Engineer: The target is a BolA family transcriptional regulator from Alphaproteobacteria. Its site spans a helical surface, a neighbouring strand and nearby loops.

Target sequence: MTKGERKKRIEKILIENFKPEHLNIVDDSKSHSGHMEASSDGETHYNIEIESDAFTGKNRIERERMIYKLLEKEFQTGLHALSLKFRN

Starting minibinder: MKKPYKVQILEEYFDKETGEWKTETAEVILEIDAEEEKFSKEFYLNLAEEALSEGLGLKAENVKLFPFEGTPDMISVPLLFDNGDRVWILAEKQ

Folding the sequences together gives this model.
Amino acid sequence: MTKGERKKRIEKILIENFKPEHLNIVDDSKSHSGHMEASSDGETHYNIEIESDAFTGKNRIERERMIYKLLEKEFQTGLHALSLKFRN
Amino acid sequence: MKKPYKVQILEEYFDKETGEWKTETAEVILEIDAEEEKFSKEFYLNLAEEALSEGLGLKAENVKLFPFEGTPDMISVPLLFDNGDRVWILAEKQ
Repeated sequence: MTKGERKKRIEKILIENFKPEHLNIVDDSKSHSGHMEASSDGETHYNIEIESDAFTGKNRIERERMIYKLLEKEFQTGLHALSLKFRN
Repeated sequence: MKKPYKVQILEEYFDKETGEWKTETAEVILEIDAEEEKFSKEFYLNLAEEALSEGLGLKAENVKLFPFEGTPDMISVPLLFDNGDRVWILAEKQ
């Protein structure tokens, strides 16, 4: 995986599907040494902060499912964990 | 010290009889000790095993865990089974 390519793909997917009013994505792989399967290449752990009208009326598990399903290919190819913060 | 958590479970599975993906949900109360833990792989696996067993009557076999990093107040553990079925587990401290 080339540097920063997963972050760019995730960002594009989230923007296209949620049109968020706020989106912040940070690769946090290095600061979580000792977590499940961090890699030295990075791009395995992301902190995502998002605000979107698409989440209105949805509880946390539904929101997580929506995001997880859109990023399924990333989880199958090296993404190990997300930290999700919903601002709404 | 173990505390009560409301654990919501959503299973997505392929129904071979209908050829369609279906969902099932469950909600249980589990006693979980999550204070000061670093959310080790063992912690997530034990939570998943208990939630699957108590909520759906399933075993945590042939699964891959993709935990969301959380806090002791809210813990999320998506699971992917080898057969493609999925379970989402969300534990909220009461």

How do they meet?

Analyst: The binder lays its sheet across target I61, E64, R65 and Y68, and its third strand pairs with the backbone of target L82. All structures and changes in binding here are computed, not measured.

Engineer: Each round edits the parent, the best design so far. Binder W88, on the fifth strand, rests against target I61, R65 and K69. What does W88F do?

Analyst: Predicted binding is stronger, so F88 carries forward. It keeps target I61 and R65 and trades K69 for Y68, while binder L10 gains target I61. The smaller ring may let the sheet settle closer.

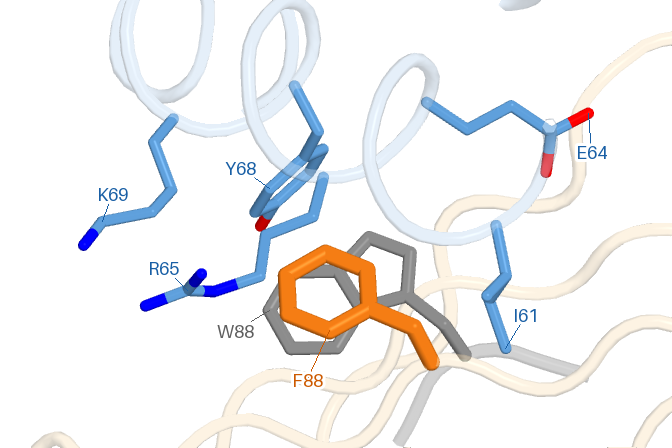
W88F, with the old side chain gray, the new one orange, and target I61, R65, Y68 and K69 blue. Dashes in these pictures mark polar contacts in a single prediction; the text goes by what most predictions agree on, which may be fewer bonds.

Engineer: What about P67I, F68A and L80K? Binder P67 grazes target H80 and A81, binder F68 nestles among target E64, Y68, F75, L82 and L84, and binder L80 meets target E72.

Analyst: Predicted binding is far weaker, with no reliable placement of the binder. Removing the phenylalanine ring plausibly empties a hydrophobic patch, though the substitutions aren't separated.

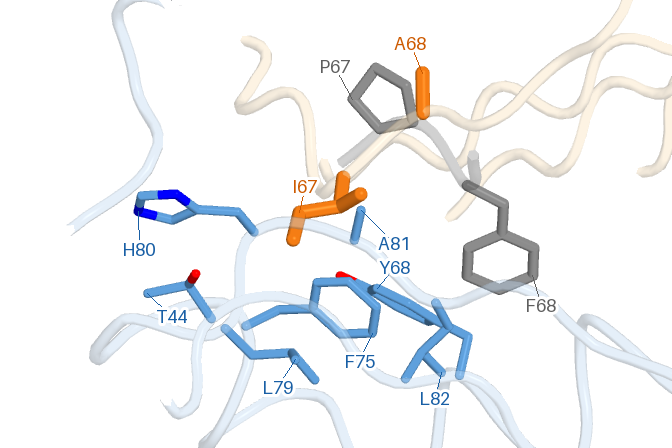
F68A and P67I, laid onto the parent's pose, near target Y68, F75 and A81.

Engineer: And E12D, F66L and I89A? Binder E12 forms salt bridges with target R65 and K69, binder F66 lies against target Y68 and F75, and binder I89 brushes target I61.

Analyst: The trio gives much weaker predicted binding and an uncertain pose. Losing an aromatic contact or loosening the binder's own core could be responsible.

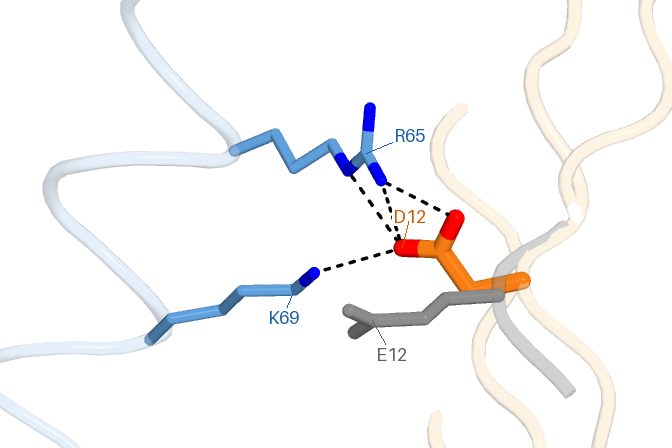
E12D beside target R65 and K69.

Engineer: K41, in the binder's helix, has no steady target contact. How does K41R fare?

Analyst: Binding is predicted to be weaker. The arginine skims target E37, and binder L10 loses target I61. The local contacts don't explain that distant loss.

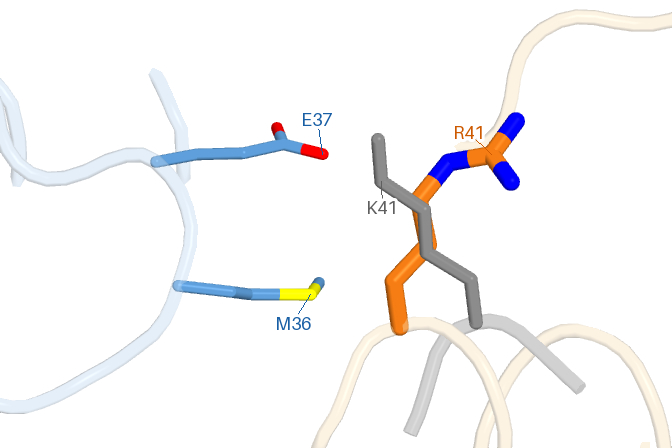
K41R near target M36 and E37.

Engineer: Binder S76, on the fourth strand, hydrogen-bonds to target E64. What happens with S76A?

Analyst: Predicted binding becomes far weaker, and no dependable pose remains. Alanine lacks only the hydroxyl, which suggests that target E64 needs this polar partner when the sheet covers it.

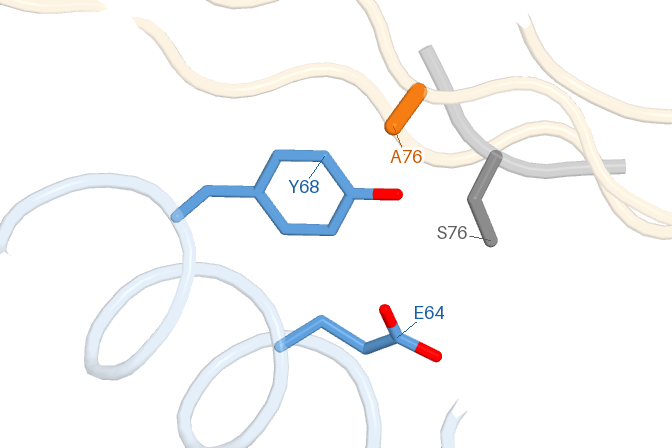
S76A beside target E64 and Y68.

Engineer: Take K41I, F66M and L90I. Binder K41 has no steady partner, binder F66 meets target Y68 and F75, and binder L90 leans on target R60 and I61.

Analyst: Modelled binding is much weaker, with the pose unresolved. Flexible methionine may replace a flat ring poorly, or isoleucine's branching may fit badly, but neither is isolated.

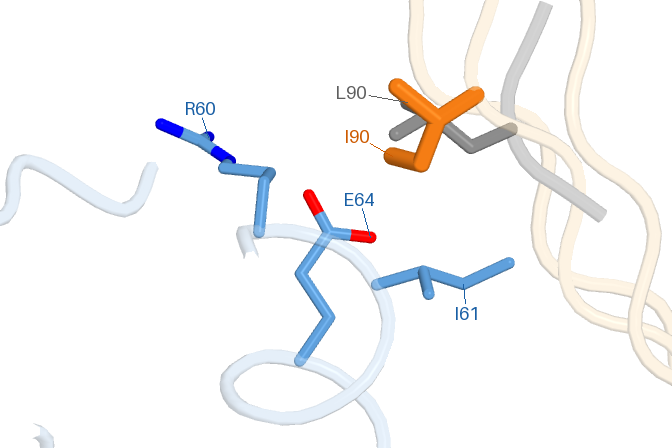
L90I with target R60, I61 and E64.

Engineer: What of E12D, E69S and P78S? Binder E12 pairs with target R65 and K69, binder E69 hydrogen-bonds to target H32 and the L82 backbone, and binder P78 sits against target Y68.

Analyst: Together they make predicted binding weaker. Binder D12 keeps both salt bridges, but S69 only grazes target L82, and S78 only grazes target Y68. The serines' thinner contacts are the likelier cost.

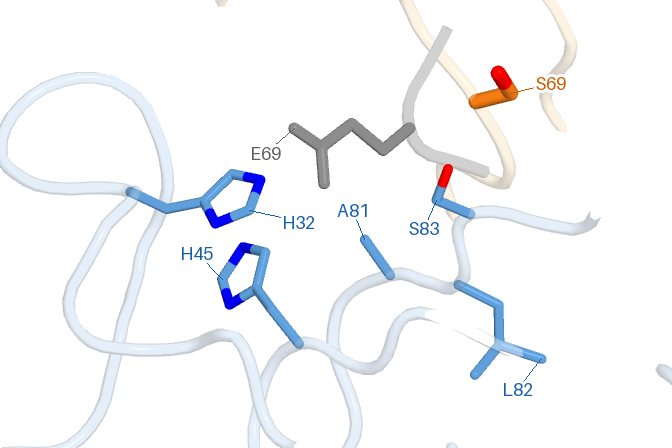
E69S near target H32, L82 and S83.

Engineer: Binder R86 forms a salt bridge with target E72 but also lies against the like-charged target K69. How does R86N compare?

Analyst: It comes out weaker in predicted binding. Asparagine hardly reaches target Y68 and K69, and the salt bridge disappears. That attraction apparently outweighs the nearby repulsion.

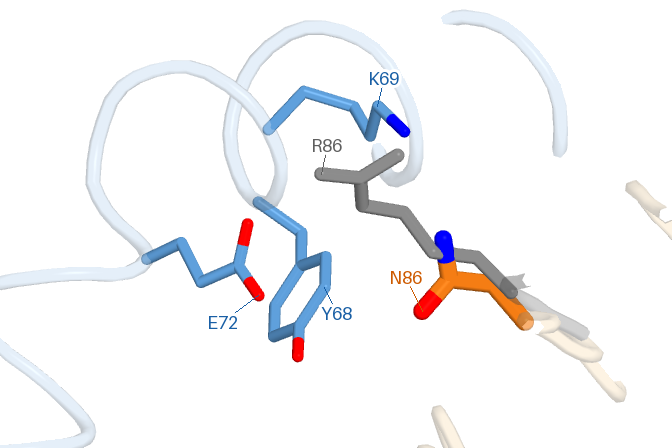
R86N with target Y68, K69 and E72.

Engineer: Consider I9V, E69N and R86F. Binder I9 brushes target I61, binder E69 engages target H32 and L82, and binder R86 pairs with target E72.

Analyst: Far weaker binding is predicted, without a trustworthy pose. Losing the arginine's charge again may contribute, though the other substitutions could too.

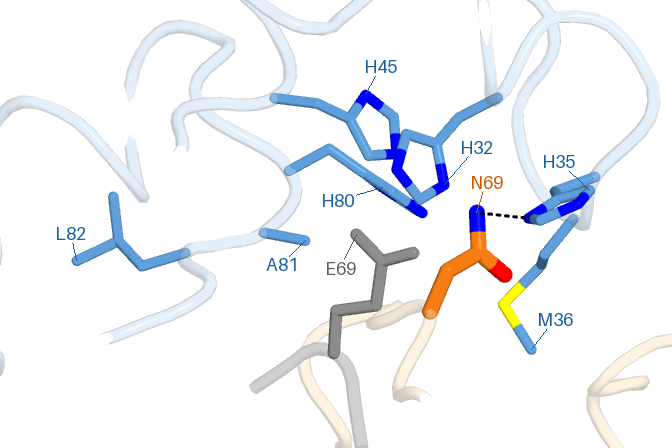
E69N near target H32, H45 and L82.

Engineer: Binder F88 covers target I61, R65 and Y68. What follows from F88D?

Analyst: Predicted binding is far weaker, and the binder finds no convincing position. Despite the positive charges nearby, this spot seems to need a hydrophobic face, and burying a carboxylate is costly.

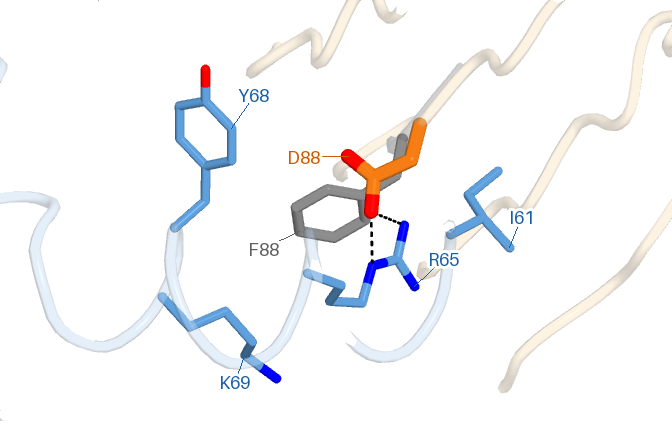
F88D among target I61, R65, Y68 and K69.

Engineer: And E12D with E69H? Binder E12 bridges to target R65 and K69, while binder E69 bonds to target H32 and L82.

Analyst: The pair makes predicted binding stronger, and both join F88 in the parent. Binder D12 retains the salt bridges and now lies against target R65. Binder H69 loses target H32, keeps the L82 backbone bond and adds contact with S83. Its ring may suit that strand, but neither substitution is tested alone.

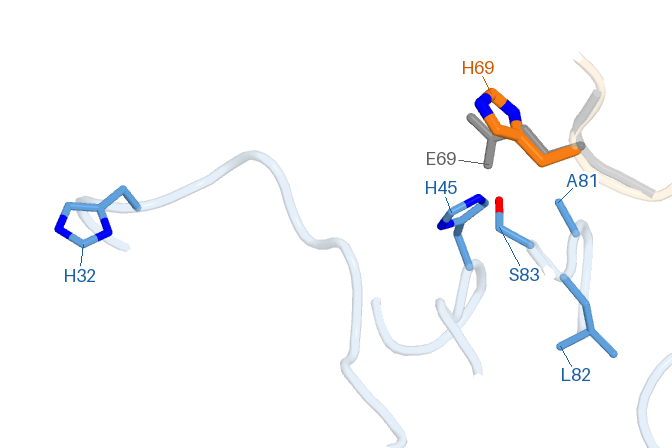
E69H beside target H32, L82 and S83.

Engineer: What about F66S, P67H and S76Y? Binder F66 contacts target Y68, F75 and Q76, binder P67 skims target H80 and A81, and binder S76 bonds to target E64.

Analyst: Expected binding is much weaker, with no settled pose. Serine probably leaves the aromatic patch uncovered, and tyrosine may be too bulky to reproduce the bond to target E64.

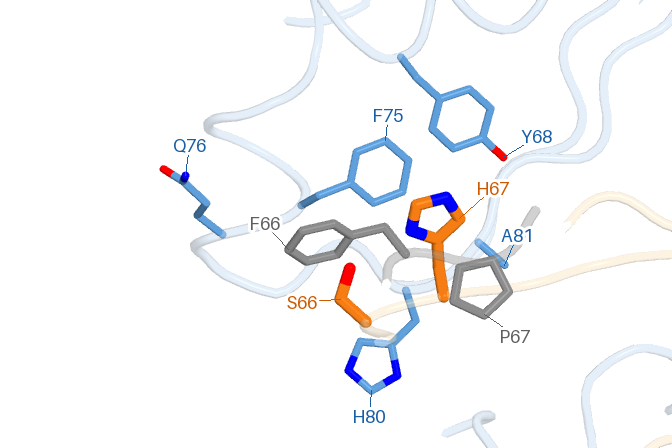
P67H and F66S near target Y68, F75, H80 and A81.

Engineer: How does F66L fare alone, replacing the binder ring that meets target Y68, F75 and Q76?

Analyst: Predicted binding is far weaker. Leucine holds only target F75. Binder F68 also loses target E64 and F75, and binder H69 loses its backbone bond, although binder T23 gains a hydrogen bond to target R65. The ring appears to position the whole third strand.

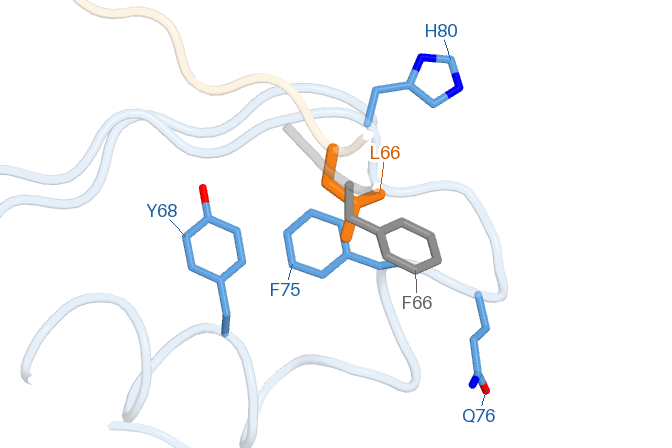
F66L with target Y68, F75 and Q76.

Engineer: Take S40N, F68L and P78A. Binder S40 is in a loop with no steady contact, binder F68 touches target E64, Y68, F75, L82 and L84, and binder P78 meets target Y68.

Analyst: Predicted binding is far stronger, and all three enter the parent. Binder N40 remains free, A78 keeps target Y68, and L68 keeps target E64 and F75. The backbone pairing shifts: binder L68 bonds to target L84, and binder P67 takes over target L82 from binder H69, which now hydrogen-bonds to target S83. Smaller side chains may let the strands pair more fully, though no single substitution can be credited.

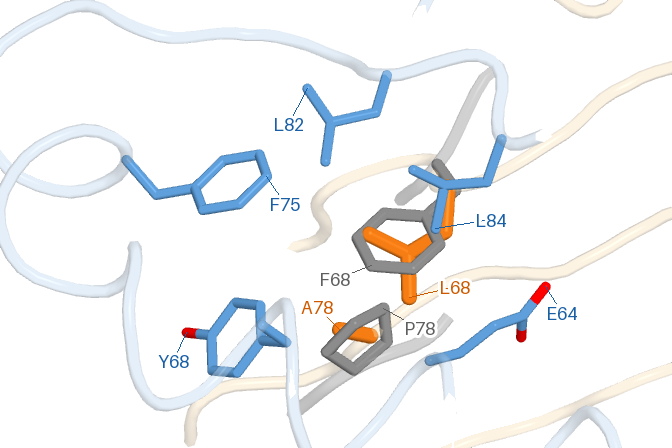
F68L and P78A with target E64, Y68, F75, L82 and L84.

Engineer: What of D12E, L68V and H69E? Binder D12 pairs with target R65 and K69, binder L68 meets target E64, F75 and L84, and binder H69 bonds to target S83 and L84.

Analyst: They leave predicted binding much weaker. Binder E12 keeps its salt bridges, and E69 keeps the hydrogen bonds while adding a bridge to target R60. Binder V68 touches target E64 and L84 but loses F75 and the backbone bond. Valine may be too short, a loss the added charge pair apparently cannot offset.

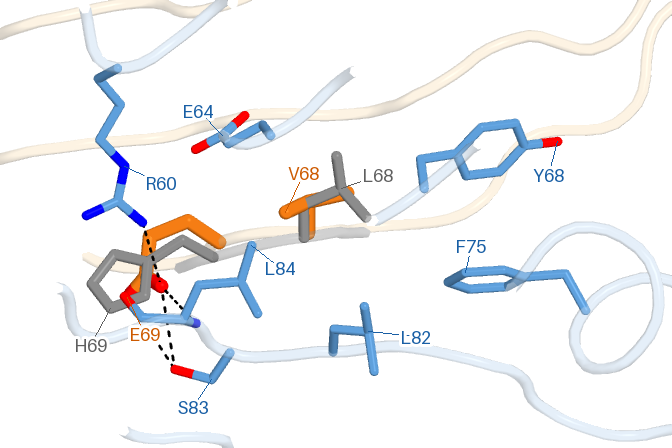
L68V and H69E near target R60, F75, S83 and L84.

Engineer: And F66L, M74S and A78G? Binder F66 rests on target Y68 and F75, binder M74 on target R60, and binder A78 on target Y68.

Analyst: Binding is modelled as far weaker. Binder L66 keeps both rings and adds target H80 and A81, but S74 and G78 scarcely reach their partners. Binder L10 loses target I61, and binder L68 loses target F75. Trimming all three side chains probably loosens the fit.

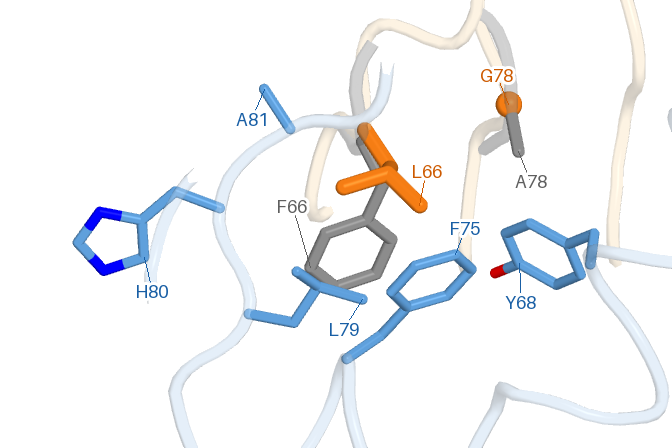
F66L and A78G beside target Y68, F75, H80 and A81.

Engineer: Consider L68R with H69W. Binder L68 contacts target E64, F75 and L84, and binder H69 bonds to target S83 and L84.

Analyst: Predicted binding is far weaker, and the pose is undetermined. Two larger side chains, one of them charged, may crowd the paired strands apart.

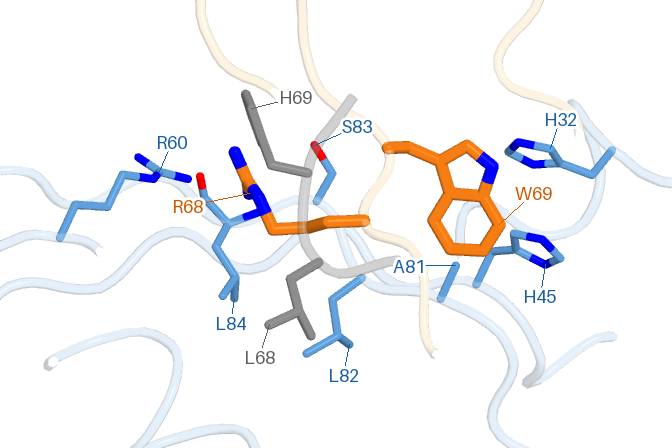
L68R and H69W, laid onto the parent's pose, near target R60, L82, S83 and L84.

Engineer: Which design is best overall?

Analyst: The one carrying E12D, S40N, F68L, E69H, P78A and W88F. Its predicted binding is far stronger than the starting design's, and its interface is confidently modelled.

Final sequence: MKKPYKVQILEDYFDKETGEWKTETAEVILEIDAEEEKFNKEFYLNLAEEALSEGLGLKAENVKLFPLHGTPDMISVALLFDNGDRVFILAEKQ

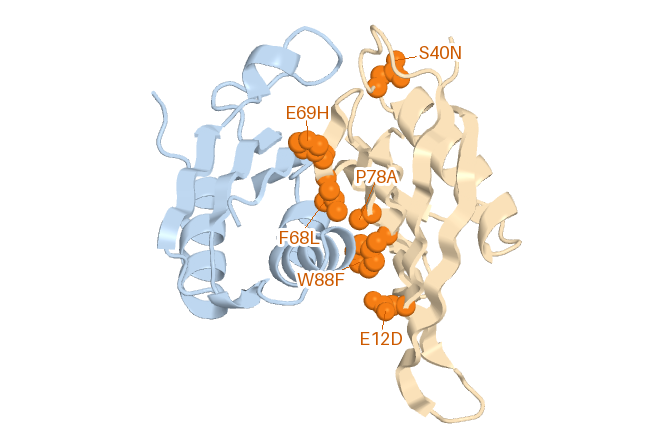
The final complex, with the target pale blue, the binder pale orange, and side chains that differ from the start as orange spheres.

Engineer: What does this target want from a binder?

Analyst: The predictions favor a closely fitted hydrophobic sheet. Binder F66 and F88 supply aromatic rings, and with L10, L68, A78 and L90 they cover target I61, Y68 and F75. Alongside, binder P67 and L68 pair with the backbone of target L82 and L84, and binder H69 bonds to target S83.

They also favor specific polar partners: a small hydroxyl at binder 76 for target E64, arginine at binder 86 for target E72, and an acid at binder 12 for target R65 and K69.

On the binder, single substitutions argue against leucine at 66, an acid at 88, removing the hydroxyl at 76 or the charge at 86, and, for unclear reasons, arginine at 41. Combined substitutions suggest, less firmly, avoiding very short or charged side chains at 68 and extra bulk at 69 or 76.